Substitutions in a nanobody modelled against an anti-sigma factor antagonist

The starting design is a 113-residue nanobody that sits against a largely helical surface of an anti-sigma factor antagonist from Phycisphaerales, mainly by way of its CDR2. All structures here are computer models, and every effect on binding is predicted from them rather than measured.

Target sequence: MSNAPTITALPDGVLIAIAGDIDYSCTTALRGSIREELDKKPQRMIIDLQNVPYMDSSGVAVLVEALQAQTKGKRKLAVCCLQDKVKGIFEIARLDMVFKIFNSVDEAKEA

Starting design: EVQLVESGGGVVQPGGSLRLSCVASRIDFSDSIMAWYRQTPGNQRDWLATIFPEGVTAYADSVKGRFTVSRDNAKNTVYLQMNSLRPEDTALYYCRDSTYGYWGQGTLVTVSS

This is the structural model for those sequences.
């Protein structure tokens, strides 16, 4: 079971750091935590995945839902620090074509 | 052997609609990430849409809002609903099992008056 995400305020948005595997066992709770931040309509949301070694399709669904919510409001979403297994599922699904992906939180903040 | 068989292609007027189907056999369809691509002569296959096993979808900008991908895991079938078709949508349309890298043979869509 993964820990609750760490929420850090940014001047114009929010940084959400997730730790542990993202799968069916935790995605309901994770979706709720992310929804709470989305309801605040942040100008940008950065999702830090540096401590996520594995993600299944349920985890991807939560991220796509967050992208859709930000896009509907003309607000930004970025993901960063993908580990190899997570990068793999993004690439085979062509999520590299729809997400803004960065190698570090600092790079995501400067975009 | 693994087969992906597309159908539903044809000739349609601009502004019209078509629904493509892709029936998969001998794959673990319920766990596969499925996709649609299209190709015009002399060009690379262009990615159009992806659908995950649980139904989450993603689209290329060129078709977002006009095309909808869906799946029926009980029938091992993925669909592409194409609305507001334009002459530039004329292409050979391919189904792909992106998890395992399999391609169908394609179905031709022609948009012309």
């Amino acid at each position: 079971m993964s820990n609750a995400p760490t929420i850090t305020a940014l001047p114009d948005g929010v940084l959400i750091a997730i730790a542990g595997d993202i799968d069916y066992s935790c995605t309901t709770a994770l979706r709720g935590s992310i929804r709470e931040e989305l309801d605040k309509k942040p100008q940008r949301m950065i999702i830090d995945l540096q401590n996520v070694p594995y993600m299944d399709s349920s985890g991807v669904a939560v991220l796509v839902e967050a992208l859709q919510a930000q896009t509907k409001g003309k607000r930004k979403l970025a993901v960063c620090c993908l580990q190899d297994k997570v990068k793999g599922i993004f690439e085979i699904a062509r999520l590299d074509m729809v997400f803004k992906i960065f190698n570090s939180v600092d790079e995501a903040k400067e975009a | 052997e693994v087969q992906l068989v597309e159908s539903g292609g044809g000739v349609v007027q601009p502004g019209g609609s078509l629904r493509l189907s892709c029936v998969a056999s001998r794959i673990d369809f319920s766990d596969s990430i499925m996709a649609w691509y299209r190709q015009t002569p002399g060009n690379q296959r262009d990615w159009l849409a992806t659908i995950f096993p649980e139904g989450v979808t993603a689209y290329a900008d060129s078709v977002k809002g006009r095309f909808t991908v869906s799946r029926d895991n009980a029938k091992n079938t993925v669909y592409l609903q194409m609305n507001s078709l334009r002459p530039e949508d004329t292409a050979l349309y391919y189904c792909r099992d992106s998890t395992y890298g399999y391609w169908g043979q394609g179905t031709l869509v022609t948009v012309s008056s």

Residues are numbered sequentially along each chain, not by an antibody scheme. In the binder's CDR2, T50 hydrogen-bonds to the backbone of target A93, F52 lies against target V60, A93 and L95, and V56 rests on target A61 and V64. Binder E54 hydrogen-bonds to target S57 and the backbone of S58. Elsewhere, I33 in CDR1 meets target A93, and framework W47 covers target R94 and M97. Each trial modifies the best design so far, called the baseline.

The first trial combines F52V and Y100N, a predicted improvement on the starting design. Valine gives up the ring's hydrophobic contacts and only grazes target S57, V60 and A61, while binder position 100, in CDR3, makes no lasting contact in either form. A smaller residue at 52 may let CDR2 sit more comfortably, but neither substitution can be credited alone. Both are carried forward.

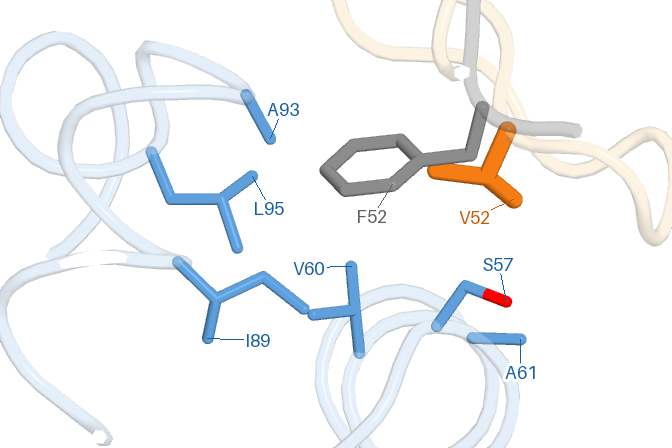
F52V near target S57, V60, A61, A93 and L95, with the old side chain gray, the new one orange and target residues blue. Dashes in these pictures mark polar contacts in a single prediction; the text follows the consensus of the predictions, so the two can differ.

With S98T and T99I, the modelled interaction is severely undermined. In the baseline, these CDR3 residues lie beside target I92, S98 against it and T99 only brushing it. Both substitutions add bulk, which may crowd this edge, but the variant cannot be placed reliably on the target.

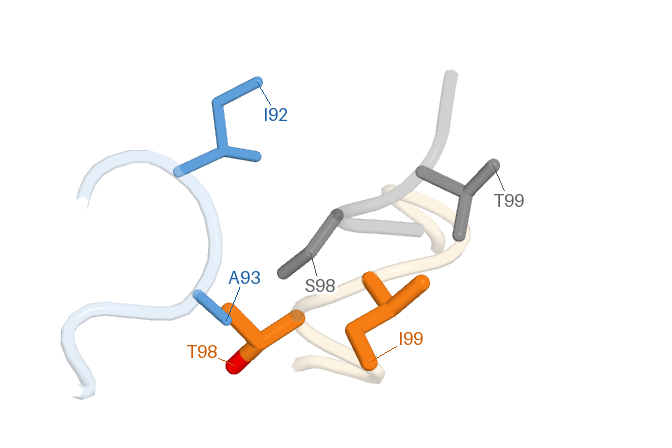
S98T and T99I beside target I92 and A93.

The next trial pairs T57R with S98L, and predicted binding deteriorates sharply. Binder T57 hydrogen-bonds to target Q68 through its backbone, a bond that does not call for arginine's length or charge, and leucine enlarges the residue beside target I92. No dependable binding arrangement emerges, and either substitution could be responsible.

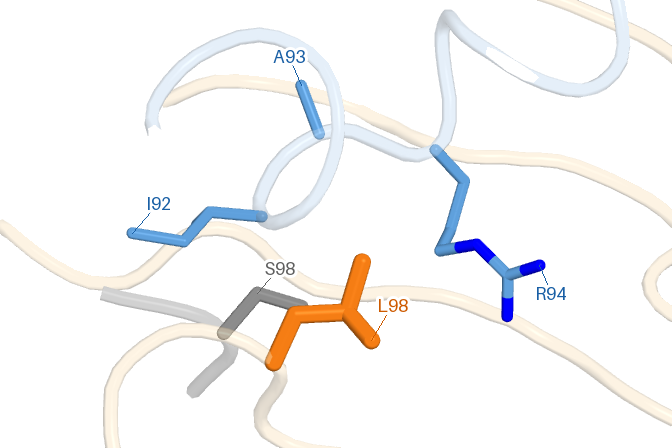
S98L beside target I92, A93 and R94.

Relative to the baseline, I33L with Y59M strengthens the predicted association. Binder I33, which by now touches target I89, I92 and A93, gives way to a leucine touching only A93; position 59 skims target V98 before and after. Binder V52 settles against target V60, while E54 loses its packing against target S57 and its bond to the S58 backbone. These mixed changes do not clearly explain the gain. Both substitutions join the baseline.

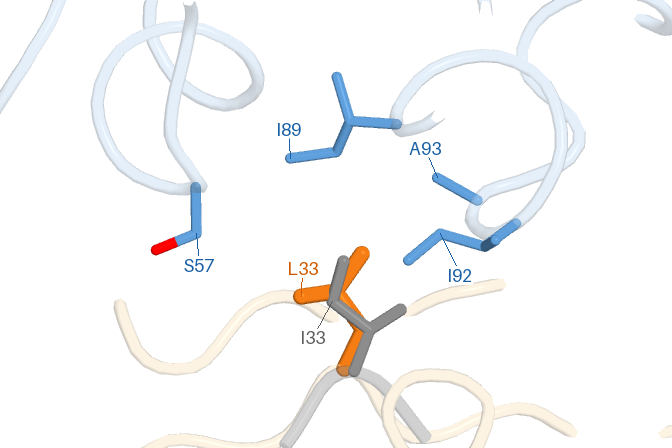
I33L among target S57, I89, I92 and A93.

For T57A, the computed change in binding is an increase. The hydrogen bond to target Q68 survives, as it uses the binder's backbone, and binder E54 recovers its packing against target S57 and its bond to the S58 backbone. Trimming the side chain may let CDR2 settle in a way that benefits E54. The alanine is kept.

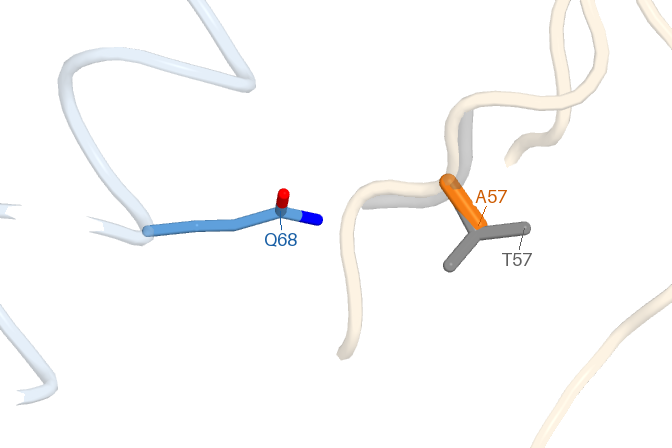
T57A next to target Q68.

V52A together with V56I is a large predicted regression from the baseline. The binder's two valines cover one target helix, V52 at V60 and V56 at A61, V64 and E65. Alanine could leave a gap and isoleucine could crowd the helix, but the variant's position is too uncertain to tell.

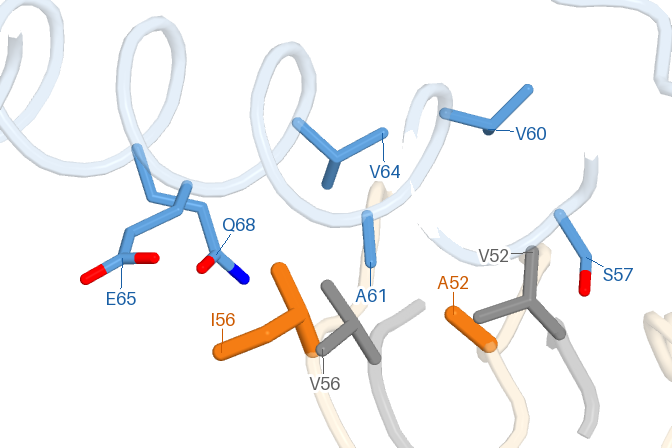
V52A and V56I along target V60, A61, V64 and E65.

Due to E54D, the modelled interaction is greatly weakened. Aspartate keeps the charge but is one methylene shorter, and it exchanges the hydrogen bonds to target S57 and S58 for a salt bridge with target R31, close to the like-charged E65. Glutamate's reach therefore seems to matter, and the new salt bridge does not appear to repay the cost.

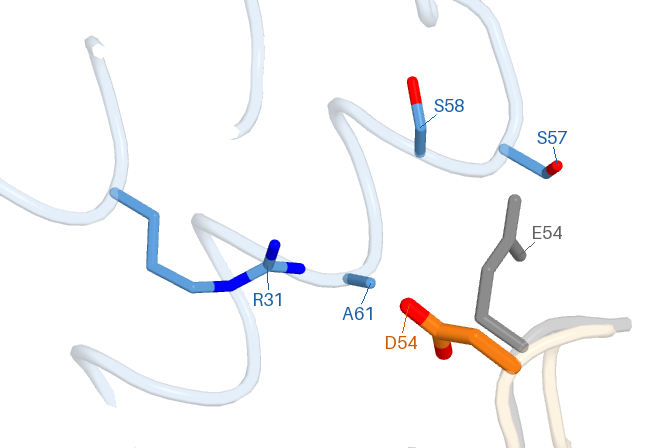
E54D with target R31, S57, S58 and A61.

With E54Y and S98Y, predicted binding falls far below the baseline. One ring replaces the carboxylate that bonds to target S57 and S58, and the other replaces a serine that now only brushes target I92. The model finds no trustworthy placement, and the two effects cannot be separated.

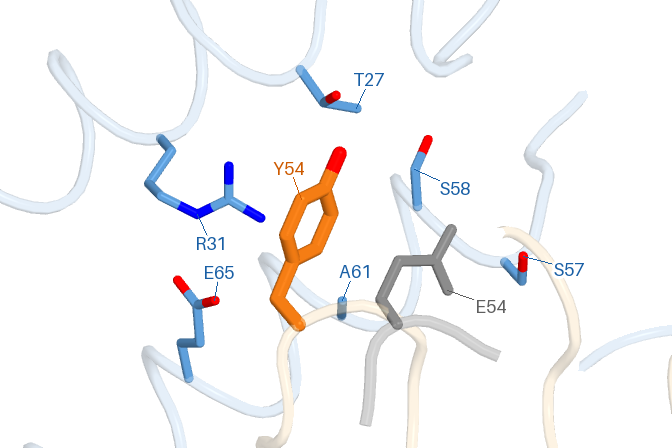
E54Y near target R31, S57, S58 and E65.

Relative to the baseline, E54D with V56S greatly weakens the expected association. Aspartate is already unfavorable alone, and serine removes nonpolar surface from beside target A61 and V64. The new contacts are uncertain, and the serine's own effect remains unknown.

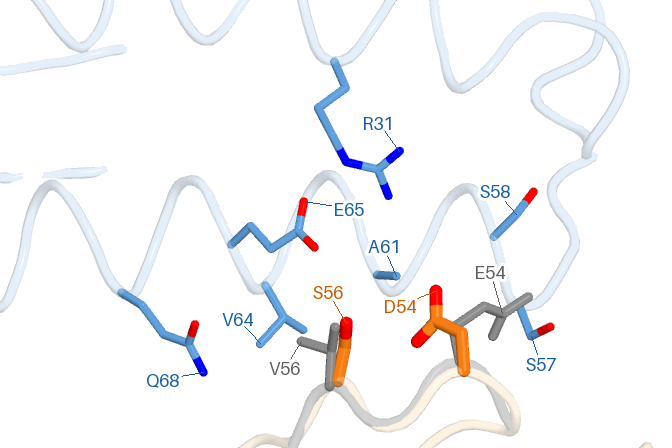
E54D and V56S, superimposed on the earlier pose, near target S57, S58, A61 and V64.

For T50L, the computed change is a steep decrease in binding. Leucine has no hydroxyl to offer the backbone of target A93 and instead meets target V98 as the nanobody shifts. Binder L33 moves from target A93 to V60, binder V52 moves from target V60 to V64, W47 leaves target R94, and Y37 reaches target M97. The threonine's hydrogen bond plausibly holds the interface in register, a role that new hydrophobic contacts do not fill.

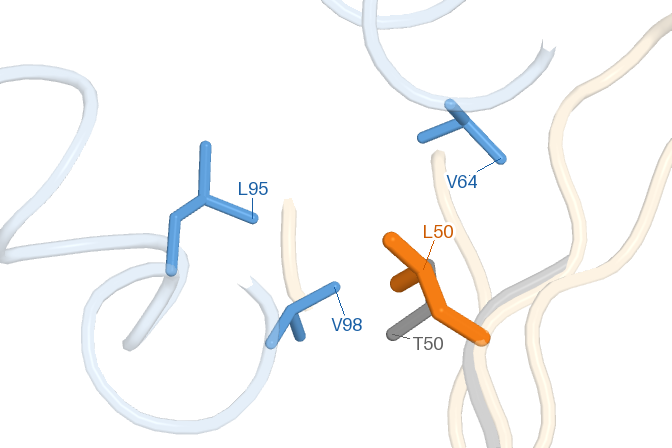
T50L, with the old binder superimposed on the new pose, near target V64, L95 and V98.

V52P is a major predicted step down from the baseline. Proline contacts target A61 instead of V60, binder L33 leaves target A93 for S57, V60 and I89, and E54 loses its hold on target S57. Proline's constrained backbone may reshape CDR2 enough to displace the glutamate.

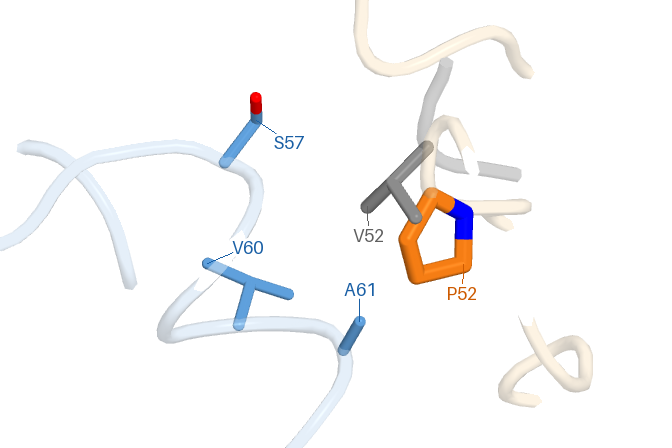
V52P beside target S57, V60 and A61.

Under V52F and S98T, the modelled interaction is badly undermined. The restored ring spreads over target S57, V60, A61 and V64, and T98 presses more closely on target I92. However, binder L33 loses target A93, while P53 loses its contact with target S57 and E54 its hydrogen bond to that serine. The added packing seems to come at the expense of more useful interactions.

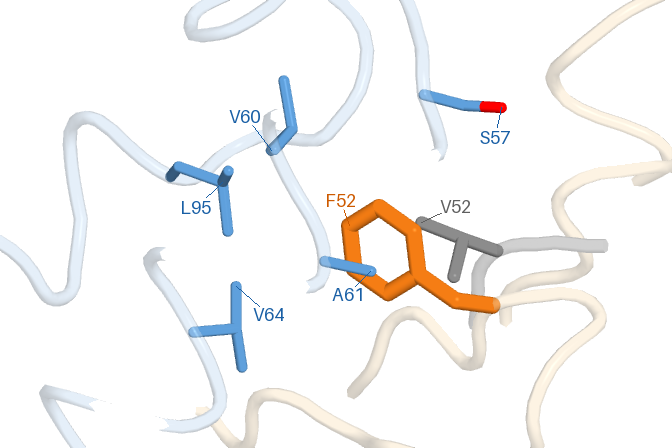
V52F against target S57, V60, A61 and V64.

With V52Y alone, predicted binding deteriorates steeply. The compact contact with target V60 gives way to a complex that cannot be modelled with confidence, suggesting that a large aromatic side chain fits poorly here.

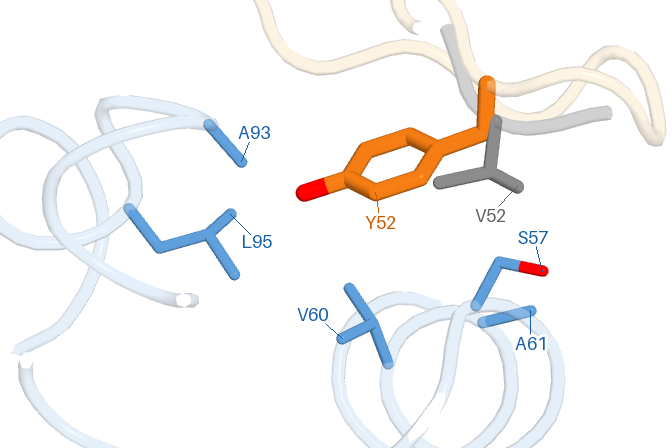
V52Y near target S57, V60, A61, A93 and L95.

Relative to the baseline, V52F with M59Y, which restores two starting residues, weakens the predicted association by a wide margin. Position 59 still only skims target V98, while F52 again spans target S57, V60, A61 and V64, and binder E54 loses its bonds to target S57 and S58. Both trials that restore phenylalanine disturb E54, which implicates the ring, although neither isolates it.

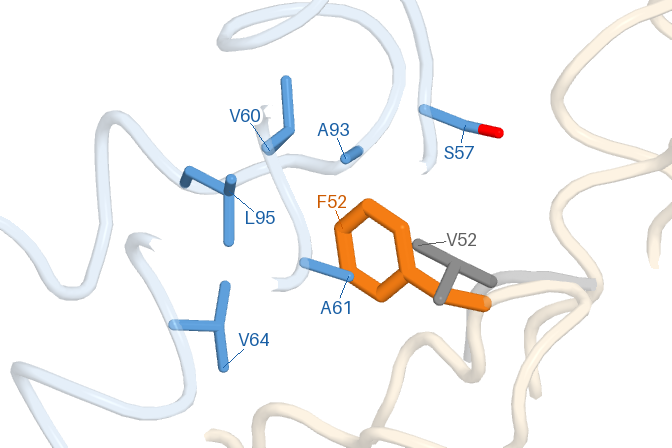
V52F among target S57, V60, A61, V64 and A93.

For L33M with E54Y, the computed change in binding is a large decrease. Flexible methionine replaces a leucine that now rests on target I92 and A93, and tyrosine again removes the carboxylate facing target S57 and S58. No reliable arrangement results, as in the earlier E54Y trial, so methionine cannot be judged separately.

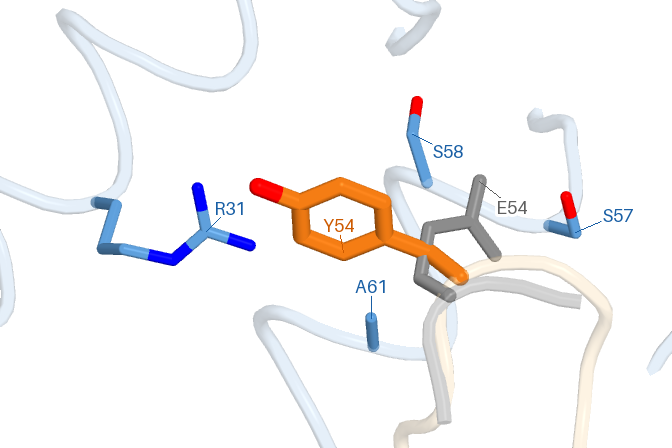
E54Y, superimposed on the earlier pose, near target R31, S57, S58 and A61.

S98F is a large predicted regression from the baseline. Serine makes only glancing contact with target I92, yet phenylalanine leaves the nanobody without a well-defined position. A light contact need not mean spare room: the ring may crowd the target or alter the shape of CDR3.

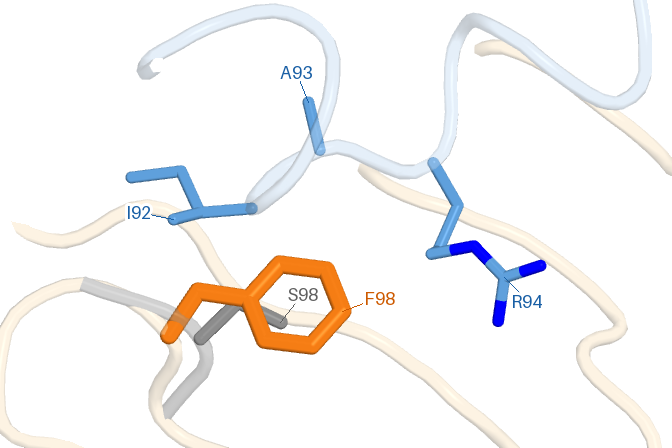
S98F, superimposed on the earlier pose, beside target I92, A93 and R94.

The best design of the series carries I33L, F52V, T57A, Y59M and Y100N. Its interface is modelled with confidence, and it is predicted to bind far better than the starting design.

Final design: EVQLVESGGGVVQPGGSLRLSCVASRIDFSDSLMAWYRQTPGNQRDWLATIVPEGVAAMADSVKGRFTVSRDNAKNTVYLQMNSLRPEDTALYYCRDSTNGYWGQGTLVTVSS

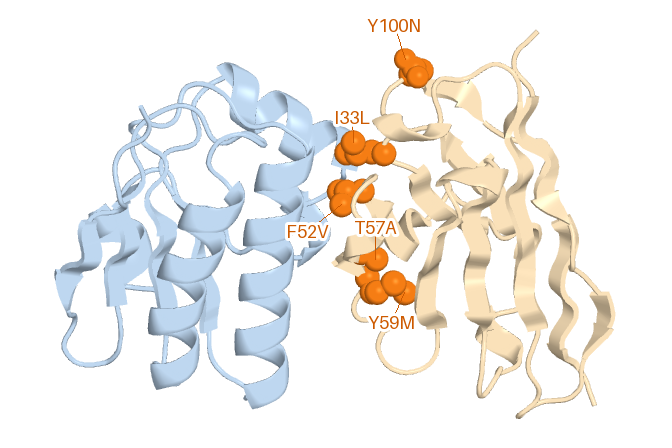
The final complex, with the target pale blue, the binder pale orange and side chains that differ from the start as orange spheres.

Against this target, the predictions favor compact hydrophobic side chains around well-placed hydrogen bonds. Binder position 50 prefers threonine, bonded to the backbone of target A93, and position 54 prefers glutamate, long enough to reach target S57 and S58. Valines at 52 and 56 suit the target helix bearing V60, A61 and V64, and alanine suffices at 57, whose backbone bonds to target Q68. Binder L33 covers target I92 and A93. Two binder residues that are never varied complete the site: P53 against target S57, and W47 against target R94, M97 and V98.

The predictions disfavor leucine at binder position 50, an aromatic ring or proline at 52, and a shortened acid at 54. They also favor keeping 98 small, although only phenylalanine is tested there alone. Extra packing is best avoided where it costs the hydrogen bonds of T50 or E54.